Redesigning a minibinder against a Patescibacteria nuclease

The target is the Phage-Barnase-EndoU-ColicinE5/D-RelE like nuclease 3 domain-containing protein from the Patescibacteria group.

Target sequence: MQDISNYQIIRKNAYNFYRKIGRIRCPALNNEFVHFNAEGFNHLIYKRKRSERNKNDQIMKFKLLPKAKHIIEISTTYQEYDESLTEIDRKKFKKKVRETVIVNYWGFIAIIKNYRVKVIIRQIGNGQKHFWSVMPAWAISQYRDIKLISKAKGDLIED

Starting binder: MEELVKEVAEQMSEVVRRLKRPEYVKLRLGDEEPRYFRIYEEDGEIKAKEVGPEVIIDFANIIPE

Backbone model:
């Protein structure tokens, strides 16, 4: 667990890489742009209710960013899709108005150089599609395949 | 769900026809349990058939180096 002393350096380098991506096209999503925005980077650090992820988990996600970019750029299909109705507050005429919006998530599961990686893209309503998360998957094994079936009921929102 | 499957199948139709192999997808609406579909071409038409969750074990995209 000694990468913690280097955490701030690793995070800073990851942020610099992330920011330089800007936006890229994704073939699986009709060649639309996918934006690497502040919310996506923040989600590598925090999950719901602003709970900070374990530092080692953050570091693994940071190191996977180049693979996430590559997967998004070349994938012609996605493997998972989640559509939810969510209420958001919107300001109209200096008043808060509650509106229902569709939130979409696309999950890309890919194997690159024997690494199994999952990348998630999110869209809120008619907004821009953007990077949401990346996470490792290790080499497929009989035991892990059983766990993957359990994770098939997972939450694209929190991962 | 039927409308979502139809939209997803159309979106994947070019890839399915070009590669001449089925694609598999896990779809979830709201808090419902996810459902799994095989999207394939039959008799010139793109079709979708619900399949079991064991599909997720085998449907990673393999990207050459």
């Amino acid at each position: 667990m000694q990468d913690i002393s280097n955490y701030q350096i690793i995070r800073k380098n990851a942020y610099n890489f992330y920011r330089k991506i800007g936006r890229i096209r994704c073939p699986a999503l009709n060649n639309e742009f996918v934006h690497f925005n502040a919310e996506g980077f923040n989600h590598l650090i925090y999950k719901r209710k602003r709970s900070e992820r374990n530092k080692n988990d953050q570091i693994m996600k940071f190191k996977l960013l180049p693979k996430a970019k590559h997967i998004i750029e070349i994938s012609t299909t996605y493997q998972e899709y989640d559509e939810s109705l969510t209420e958001i507050d919107r300001k109209k005429f200096k008043k808060k108005v509650r509106e229902t919006v569709i939130v979409n998530y696309w999950g890309f599961i890919a194997i690159i150089k024997n690494y199994r990686v999952k990348v998630i893209i999110r869209q809120i309503g008619n907004g821009q599609k953007h990077f949401w998360s990346v996470m490792p998957a290790w080499a497929i094994s009989q035991y892990r395949d059983i766990k993957l079936i359990s994770k098939a009921k997972g939450d694209l929102i929190e991962d | 769900m039927e409308e979502l499957v139809k939209e997803v199948a159309e979106q994947m139709s070019e890839v399915v026809r070009r590669l001449k192999r089925p694609e598999y997808v896990k779809l979830r609406l709201g808090d419902e349990e996810p459902r799994y579909f095989r999207i394939y071409e039959e008799d010139g038409e793109i079709k979708a058939k619900e399949v079991g969750p064991e599909v997720i074990i085998d449907f990673a995209n393999i990207i050459p180096e």

Every structure and change in binding we discuss is computed, and none has been measured.

1. With Arg28Tyr/Glu33Tyr/Glu65Asn, the binder likely ranks far below the starting design, our current lead. In the lead, Arg28 sits on the binder's first strand, pairing its backbone with target Tyr81 and Glu83 and forming a salt bridge with target Asp82. Tyrosine cannot supply that charge. Of the two loop residues, Glu33 has no steady contact and Glu65 rests against target Lys113. The variant has no reliable pose, so the lost salt bridge is only a suspect.

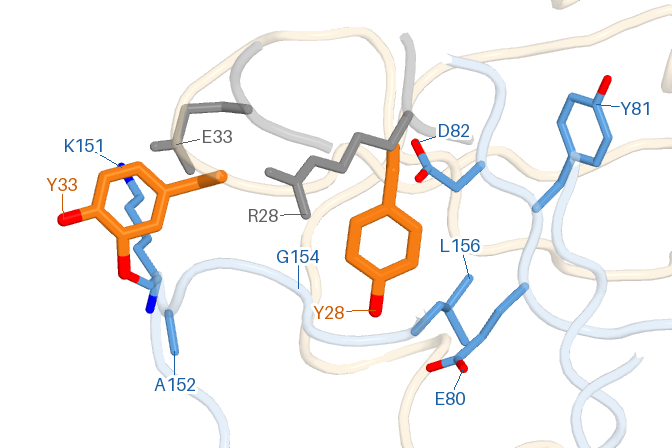
Arg28Tyr and Glu33Tyr near target Glu80, Tyr81 and Asp82, with old side chains gray, new ones orange and target residues blue. Dashes in these pictures mark polar contacts in a single prediction; the text counts only contacts that most of the models share.

2. Once Lys26Ile/Ile56Val is introduced, the binder is predicted to become much weaker. On the first strand, Ile26 keeps the backbone pairing with target Gln79 and Tyr81 but gives up lysine's salt bridge to target Glu80. In the second helix, Val56 loses a backbone hydrogen bond to target Arg116. The pose shifts, and although binder Arg28 now reaches Glu80, binder Glu7 comes close to the like-charged target Glu83.

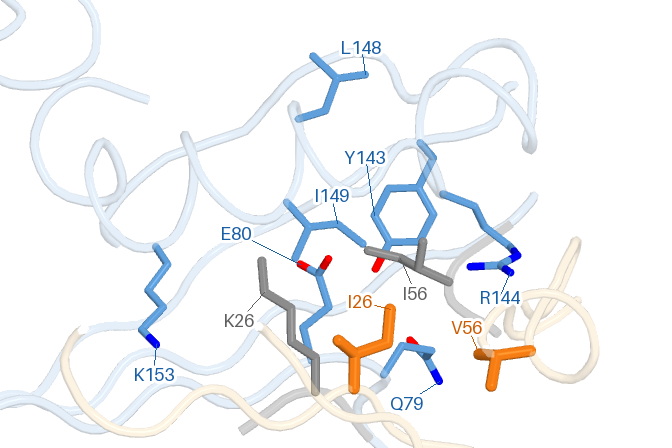
Lys26Ile and Ile56Val with target Gln79, Glu80 and Ile149.

3. Next is Glu23Asn/Lys26Leu, probably looser than the current lead. Asn23 lies against target Thr77 just as glutamate does. Leu26 keeps the strand pairing but loses both the packing and the salt bridge with target Glu80. I would infer that a nonpolar side chain suits this acidic spot poorly.

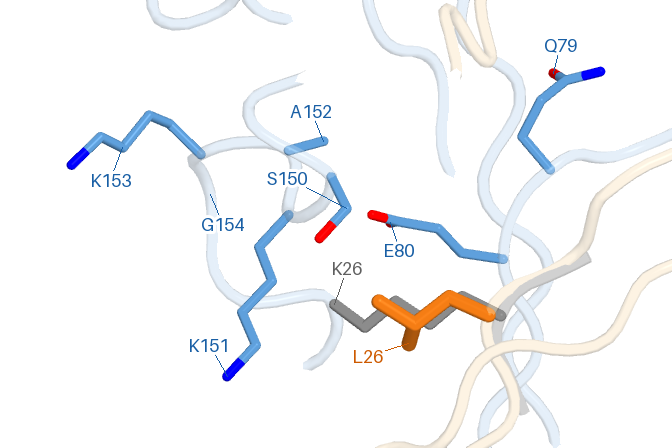
Lys26Leu with target Gln79, Glu80 and Gly154.

4. If Leu4Tyr/Ile56Val/Ala60Leu were made, binding would probably be badly compromised. In the lead, Leu4 of the first helix leans on target Tyr81, Ile56 bonds to target Arg116, and Ala60, in the final loop, fits against target Ile109 and Ile111. The larger side chains at 4 and 60 may crowd the interface, but no dependable pose emerges to check that.

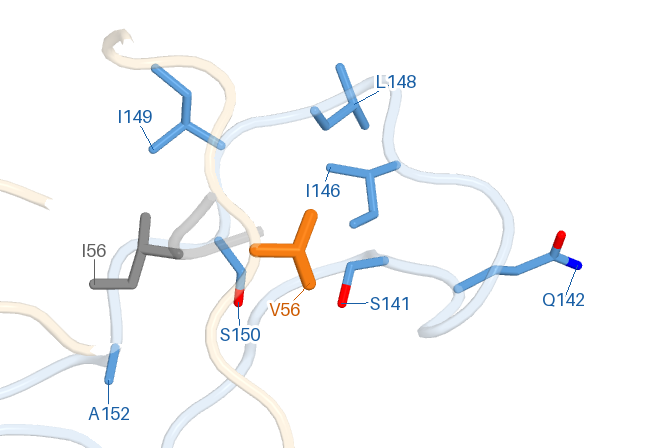
Ile56Val with target Leu148, Ile149 and Ala152.

5. If Arg18Asp/Phe59Leu/Asn61Gln is made, the binder is expected to bind about equally well. Arg18 only grazes target Thr76, so aspartate has little to lose. Leu59 keeps phenylalanine's packing on target Gln79, and adds packing on Ile109 and a backbone bond to Arg116. Gln61 retains its backbone pairing and gains a hydrogen bond to target Ser75. These extra contacts bring no net gain, and the lead stays.

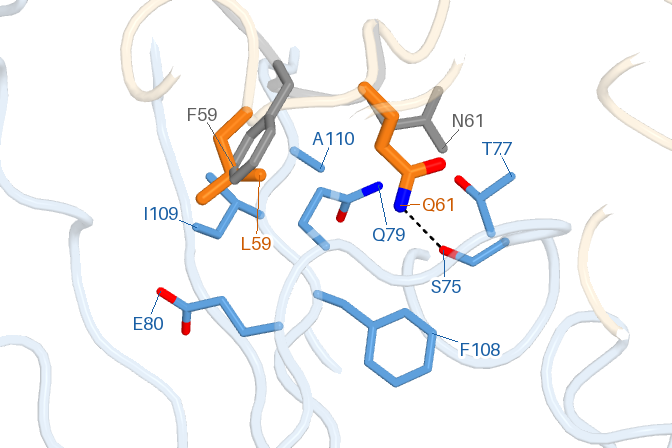
Asn61Gln and Phe59Leu with target Ser75, Gln79 and Ile109.

6. With Lys26Leu/Ala60Val, the modelled binder holds the target far less firmly, and cannot be placed with confidence. Leucine again removes the charge facing target Glu80. This variant fares worse than the earlier one with Leu26, which hints that branched valine fits poorly where alanine meets target Ile109 and Ile111.

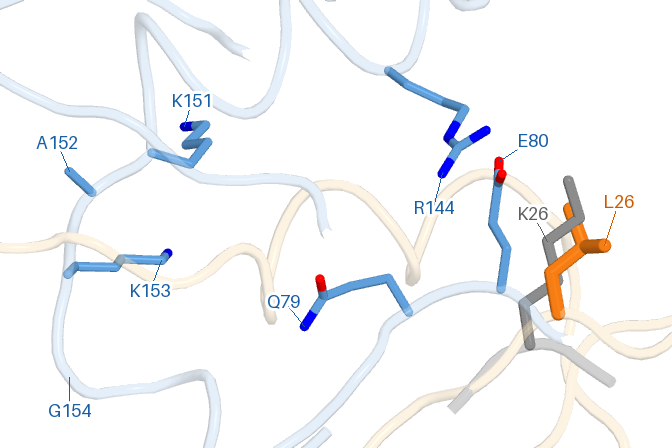
Lys26Leu with target Glu80, Lys153 and Gly154.

7. With Met12Ala/Ile57Tyr/Asn61Ile, the binder likely ranks far below the current lead. Alanine removes most of the side chain that covers target Tyr78, and tyrosine puts a polar ring where Ile57 meets target Ile149. Isoleucine adds branching where Asn61 pairs its backbone with target Ile109 and Ile111. Without a trustworthy pose, we cannot separate these effects.

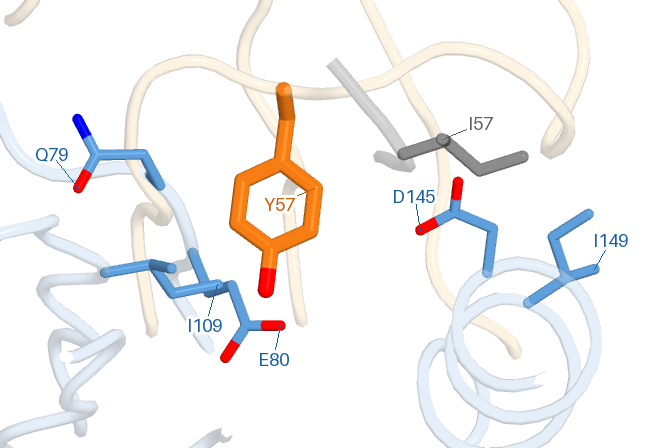
Ile57Tyr, with the variant laid onto the earlier design's pose, near target Gln79, Ile109 and Ile149.

8. Once Val15Gln/Leu27Met/Ile63Tyr is introduced, the predicted binding is neither tighter nor weaker. Gln15 keeps valine's packing on target Thr76 and Thr77 and adds a hydrogen bond to Thr76. Met27 takes over leucine's contact with target Tyr81. In the final loop, Tyr63 trades packing on target Ile71 for a hydrogen bond to Ser75. These positions appear tolerant, and we keep the lead.

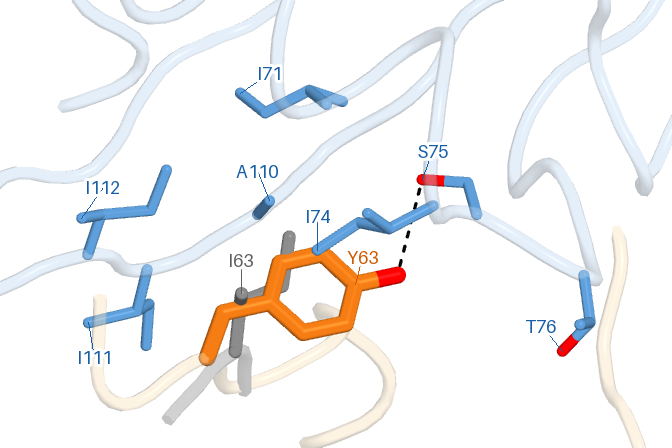
Ile63Tyr with target Ile71, Ile74 and Ser75.

9. Consider Gln11His/Ile56Gly, probably looser than the current lead. In the first helix, His11 still bonds to the backbone of target Ala28 but loses glutamine's hydrogen bond to target Tyr78. Binder Val8 also slips off that ring. Gly56 keeps the backbone bond to target Arg116, though glycine tends to destabilize helices. Either replacement could be responsible.

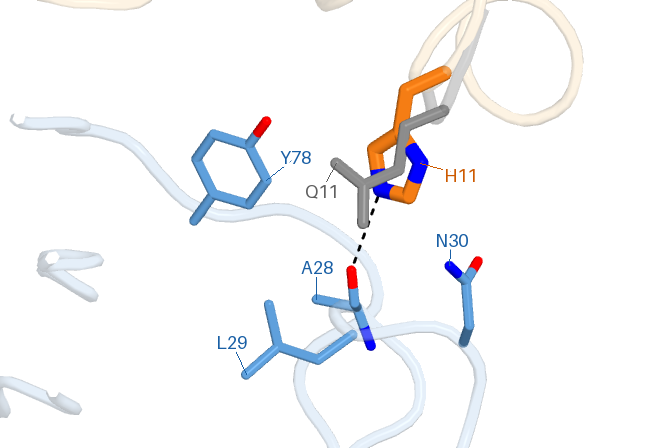
Gln11His with target Ala28 and Tyr78.

10. If Glu23Tyr/Lys26His/Pro34Ile were made, binding would probably be severely compromised. Tyrosine adds bulk where Glu23 meets target Thr77, and histidine, shorter than lysine and mostly neutral, is a doubtful partner for target Glu80. Pro34 has no steady target contact but may shape its loop. The pose is too uncertain to say more.

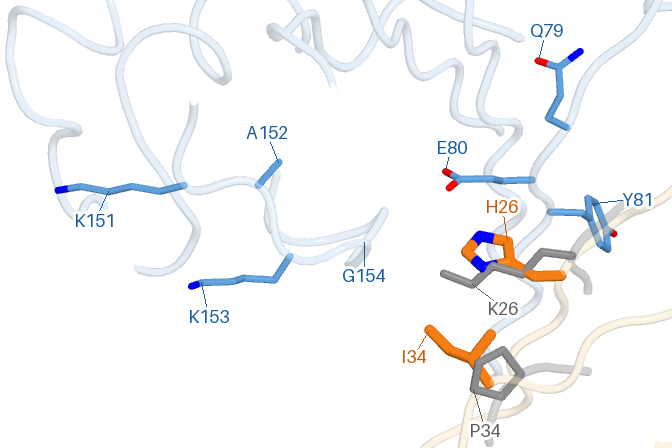
Lys26His and Pro34Ile with target Gln79, Glu80 and Tyr81.

11. If Met12His/Val15Ala/Glu65Gln is made, the binder is expected to bind better. His12 keeps methionine's packing on target Tyr78, extends it to Thr77, and hydrogen-bonds to the Tyr78 backbone. Ala15 largely withdraws from target Thr76 and Thr77, while binder Arg18 and Asn61 gain hydrogen bonds to those threonines. Gln65 still rests on target Lys113. Histidine's polar ring plausibly suits this exposed backbone, though no replacement is tested alone. Notice that binder Lys26 loses its salt bridge to target Glu80, so that bridge is not indispensable. This variant becomes the current lead.

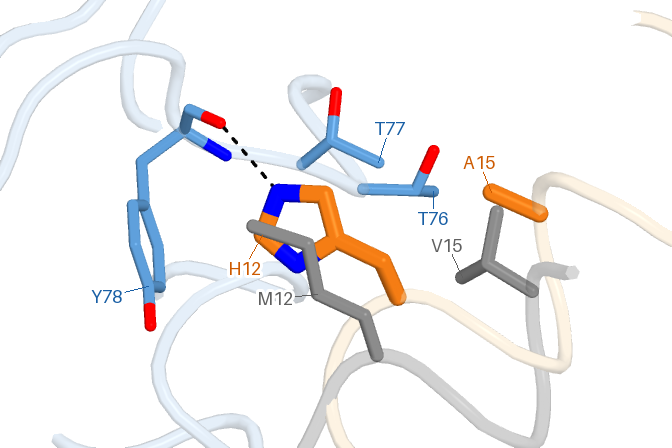
Met12His and Val15Ala with target Thr76, Thr77 and Tyr78.

12. With His12Glu/Val25Tyr, the modelled binder holds the target much less firmly. Glutamate removes the ring lying on target Thr77 and Tyr78, and cannot ordinarily donate a hydrogen bond. On the first strand, tyrosine may be too large where Val25 meets target Gln79. Both ideas are tentative, since no convincing pose is found.

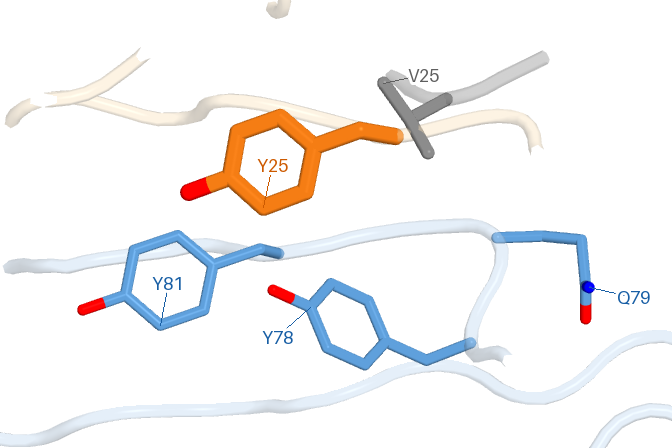
Val25Tyr, with the variant laid onto the earlier design's pose, beside target Tyr78, Gln79 and Tyr81.

13. With His12Tyr/Gln65Glu, the binder likely ranks far below the current lead. Tyr12 touches target Thr77 but loses both the packing and the backbone bond at Tyr78. Binder Gln11, Arg18 and Asn61 also lose hydrogen bonds to this target segment, and Glu65 scarcely reaches target Lys113. A ring alone seems insufficient at position 12; histidine's size and nitrogen placement may matter.

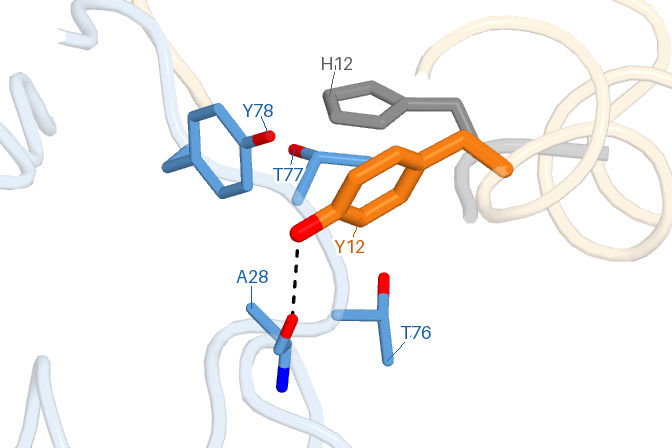
His12Tyr with target Thr76, Thr77 and Tyr78.

14. Once Val25Tyr/Arg28Asn/Ala60Gln is introduced, the binder is predicted to become far weaker, with no settled pose. Tyrosine again adds bulk beside target Gln79, asparagine removes the charge facing target Asp82, and glutamine enlarges the small residue at position 60. All three positions have changed in earlier unfavorable variants, so none can be singled out.

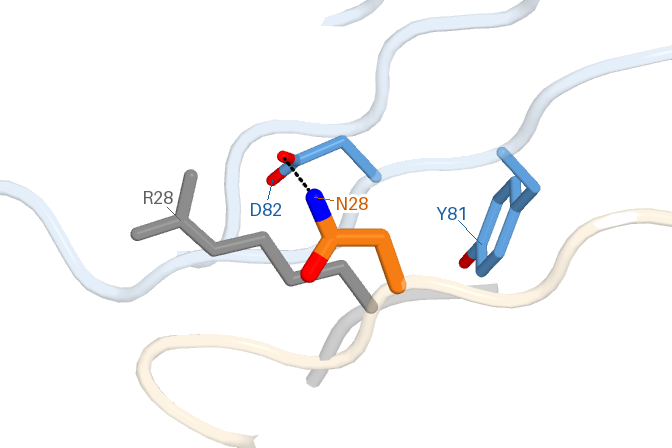
Arg28Asn with target Tyr81 and Asp82.

15. Now take Glu7Arg/Lys26Arg, probably tighter than the current lead. Glu7, in the first helix, has no steady contact, whereas Arg7 forms a salt bridge with target Glu83. Arg26 preserves lysine's strand pairing, its packing on target Glu80 and its bond to the backbone of target Gly154, and now also packs against Gly154. Long, positive side chains appear to suit this acidic strand. We carry both replacements forward in the new lead.

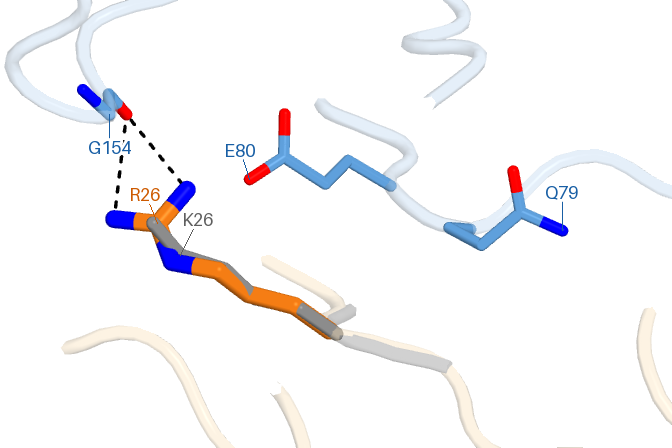
Lys26Arg with target Gln79, Glu80 and Gly154.

16. If Arg38Glu/Ile56Tyr/Phe59Asn were made, binding would probably be improved. Position 38, on the second strand, makes no steady contact either way. Ile56 hardly reaches target Glu80, but Tyr56 hydrogen-bonds to it and packs on both Glu80 and Trp138. Asn59 gives up phenylalanine's packing on target Gln79. As the pose shifts, binder Arg26 gains a salt bridge to target Asp82, and binder Ile57 gains backbone bonds to target Arg116 and Trp138, while the final loop sheds some contacts. Tyrosine's ring and hydroxyl are a plausible, though not isolated, source of the gain. This variant becomes the current lead.

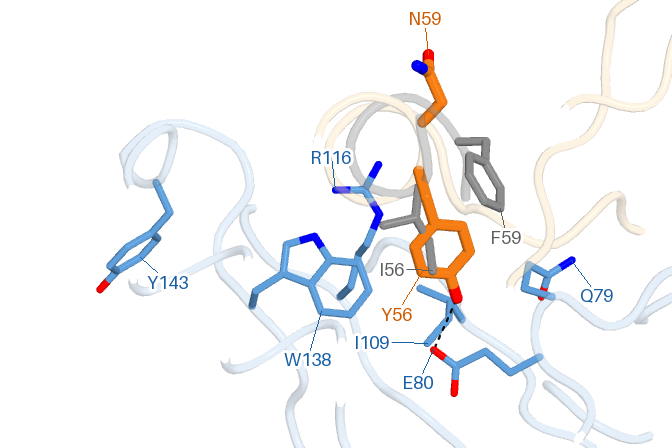
Ile56Tyr and Phe59Asn with target Glu80, Arg116 and Trp138.

17. If Arg18Asn/Pro53Glu is made, the binder is expected to bind about equally well. By now Arg18 only brushes target Thr76, and asparagine makes no steady contact. Position 53, in the second helix, has no lasting contact with either side chain. Little changes at the interface, and the lead stays.

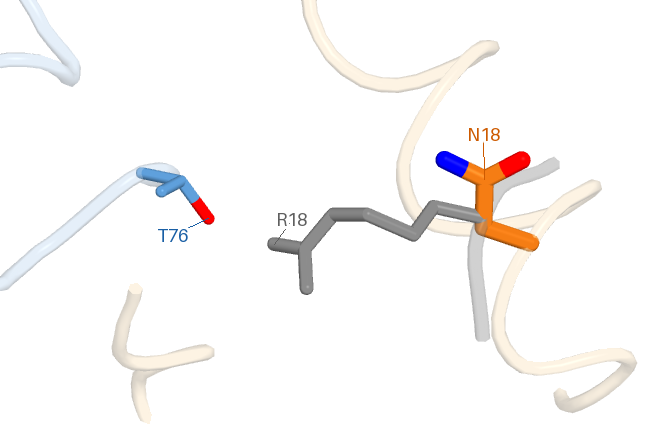
Arg18Asn with target Thr76.

18. With Val25Lys/Tyr36Asp/Gln65Asn, the modelled binder holds the target far less firmly. Lys25 keeps the packing on target Gln79 and adds a bond to the Tyr78 backbone, while position 36 stays peripheral. In the lead, Gln65 pairs its backbone with target Ile74 and packs on Ile74 and Thr76; Asn65 loses all of this. The pose shifts, and binder Arg26 loses its packing on target Glu80 and its salt bridge to Asp82. Those losses seem to outweigh the new contacts.

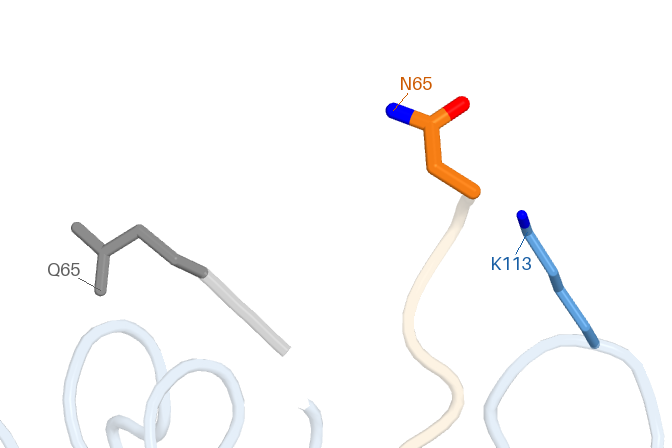
Gln65Asn, with the old binder laid onto the new pose, beside target Lys113.

19. With Arg28Ala/Tyr56Trp/Ala60Asp, the binder likely ranks below the current lead. Ala28 keeps the strand pairing but loses the salt bridge to target Asp82. Trp56 bonds to the backbone of target Gln79, yet lacks tyrosine's bond to Glu80 and its packing on Trp138. Asp60 gains a salt bridge to target Arg116, but the pose shifts and binder Ile57 loses its backbone bonds to Arg116 and Trp138. The new charge pair apparently does not compensate.

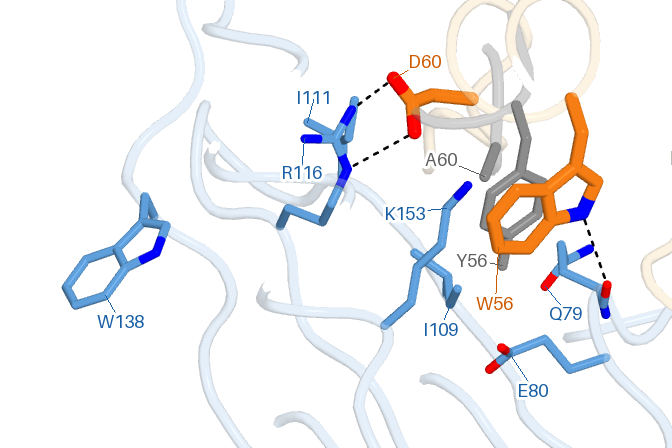
Tyr56Trp and Ala60Asp with target Glu80, Arg116 and Trp138.

The best design overall is variant 16, which carries Glu7Arg/Met12His/Val15Ala/Lys26Arg/Arg38Glu/Ile56Tyr/Phe59Asn/Glu65Gln. It is predicted to bind far better than the start, with a confidently modelled interface.

Final binder: MEELVKRVAEQHSEAVRRLKRPEYVRLRLGDEEPRYFEIYEEDGEIKAKEVGPEVYIDNANIIPQ

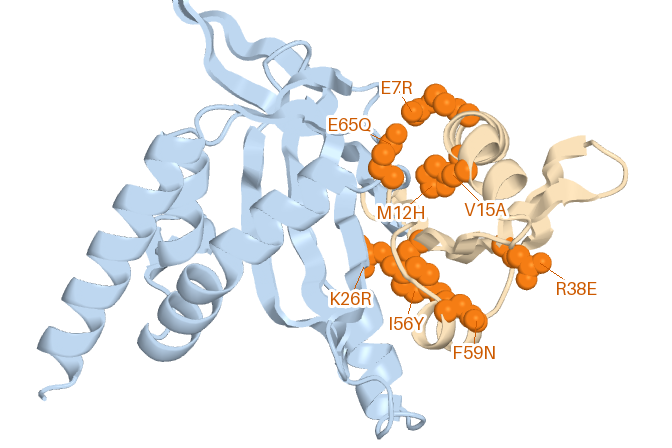
The whole final complex, with the target pale blue, the binder pale orange and side chains that differ from the start as orange spheres.

So what does this target want? The predictions favor a binder strand that pairs with target Gln79, Tyr81 and Glu83, supported by positive side chains: binder Arg26 facing target Glu80 and Asp82, Arg28 facing Asp82, and Arg7 facing Glu83. Around target Tyr78, they favor binder Val8 for packing, Gln11 for a hydrogen bond, and His12 for both.

In the binder's second helix, they favor Tyr56 between target Glu80 and Trp138, and a hydrophobic Ile57 against Trp138 and Ile149. In the final loop, they favor a small Ala60 beside target Ile109, Ile62 against the hydrophobic patch around target Ile71, Ile74 and Phe108, and Gln65 against Ile74 and Thr76. Binder positions 15, 18, 53 and 59 look more forgiving.

The predictions discourage removing the positive charge at binder positions 26 or 28, enlarging 25 or 60, putting alanine, glutamate or tyrosine at 12, valine or glycine at 56, or asparagine at 65. Because every variant combines replacements, these are patterns across variants, and each single replacement remains to be tested.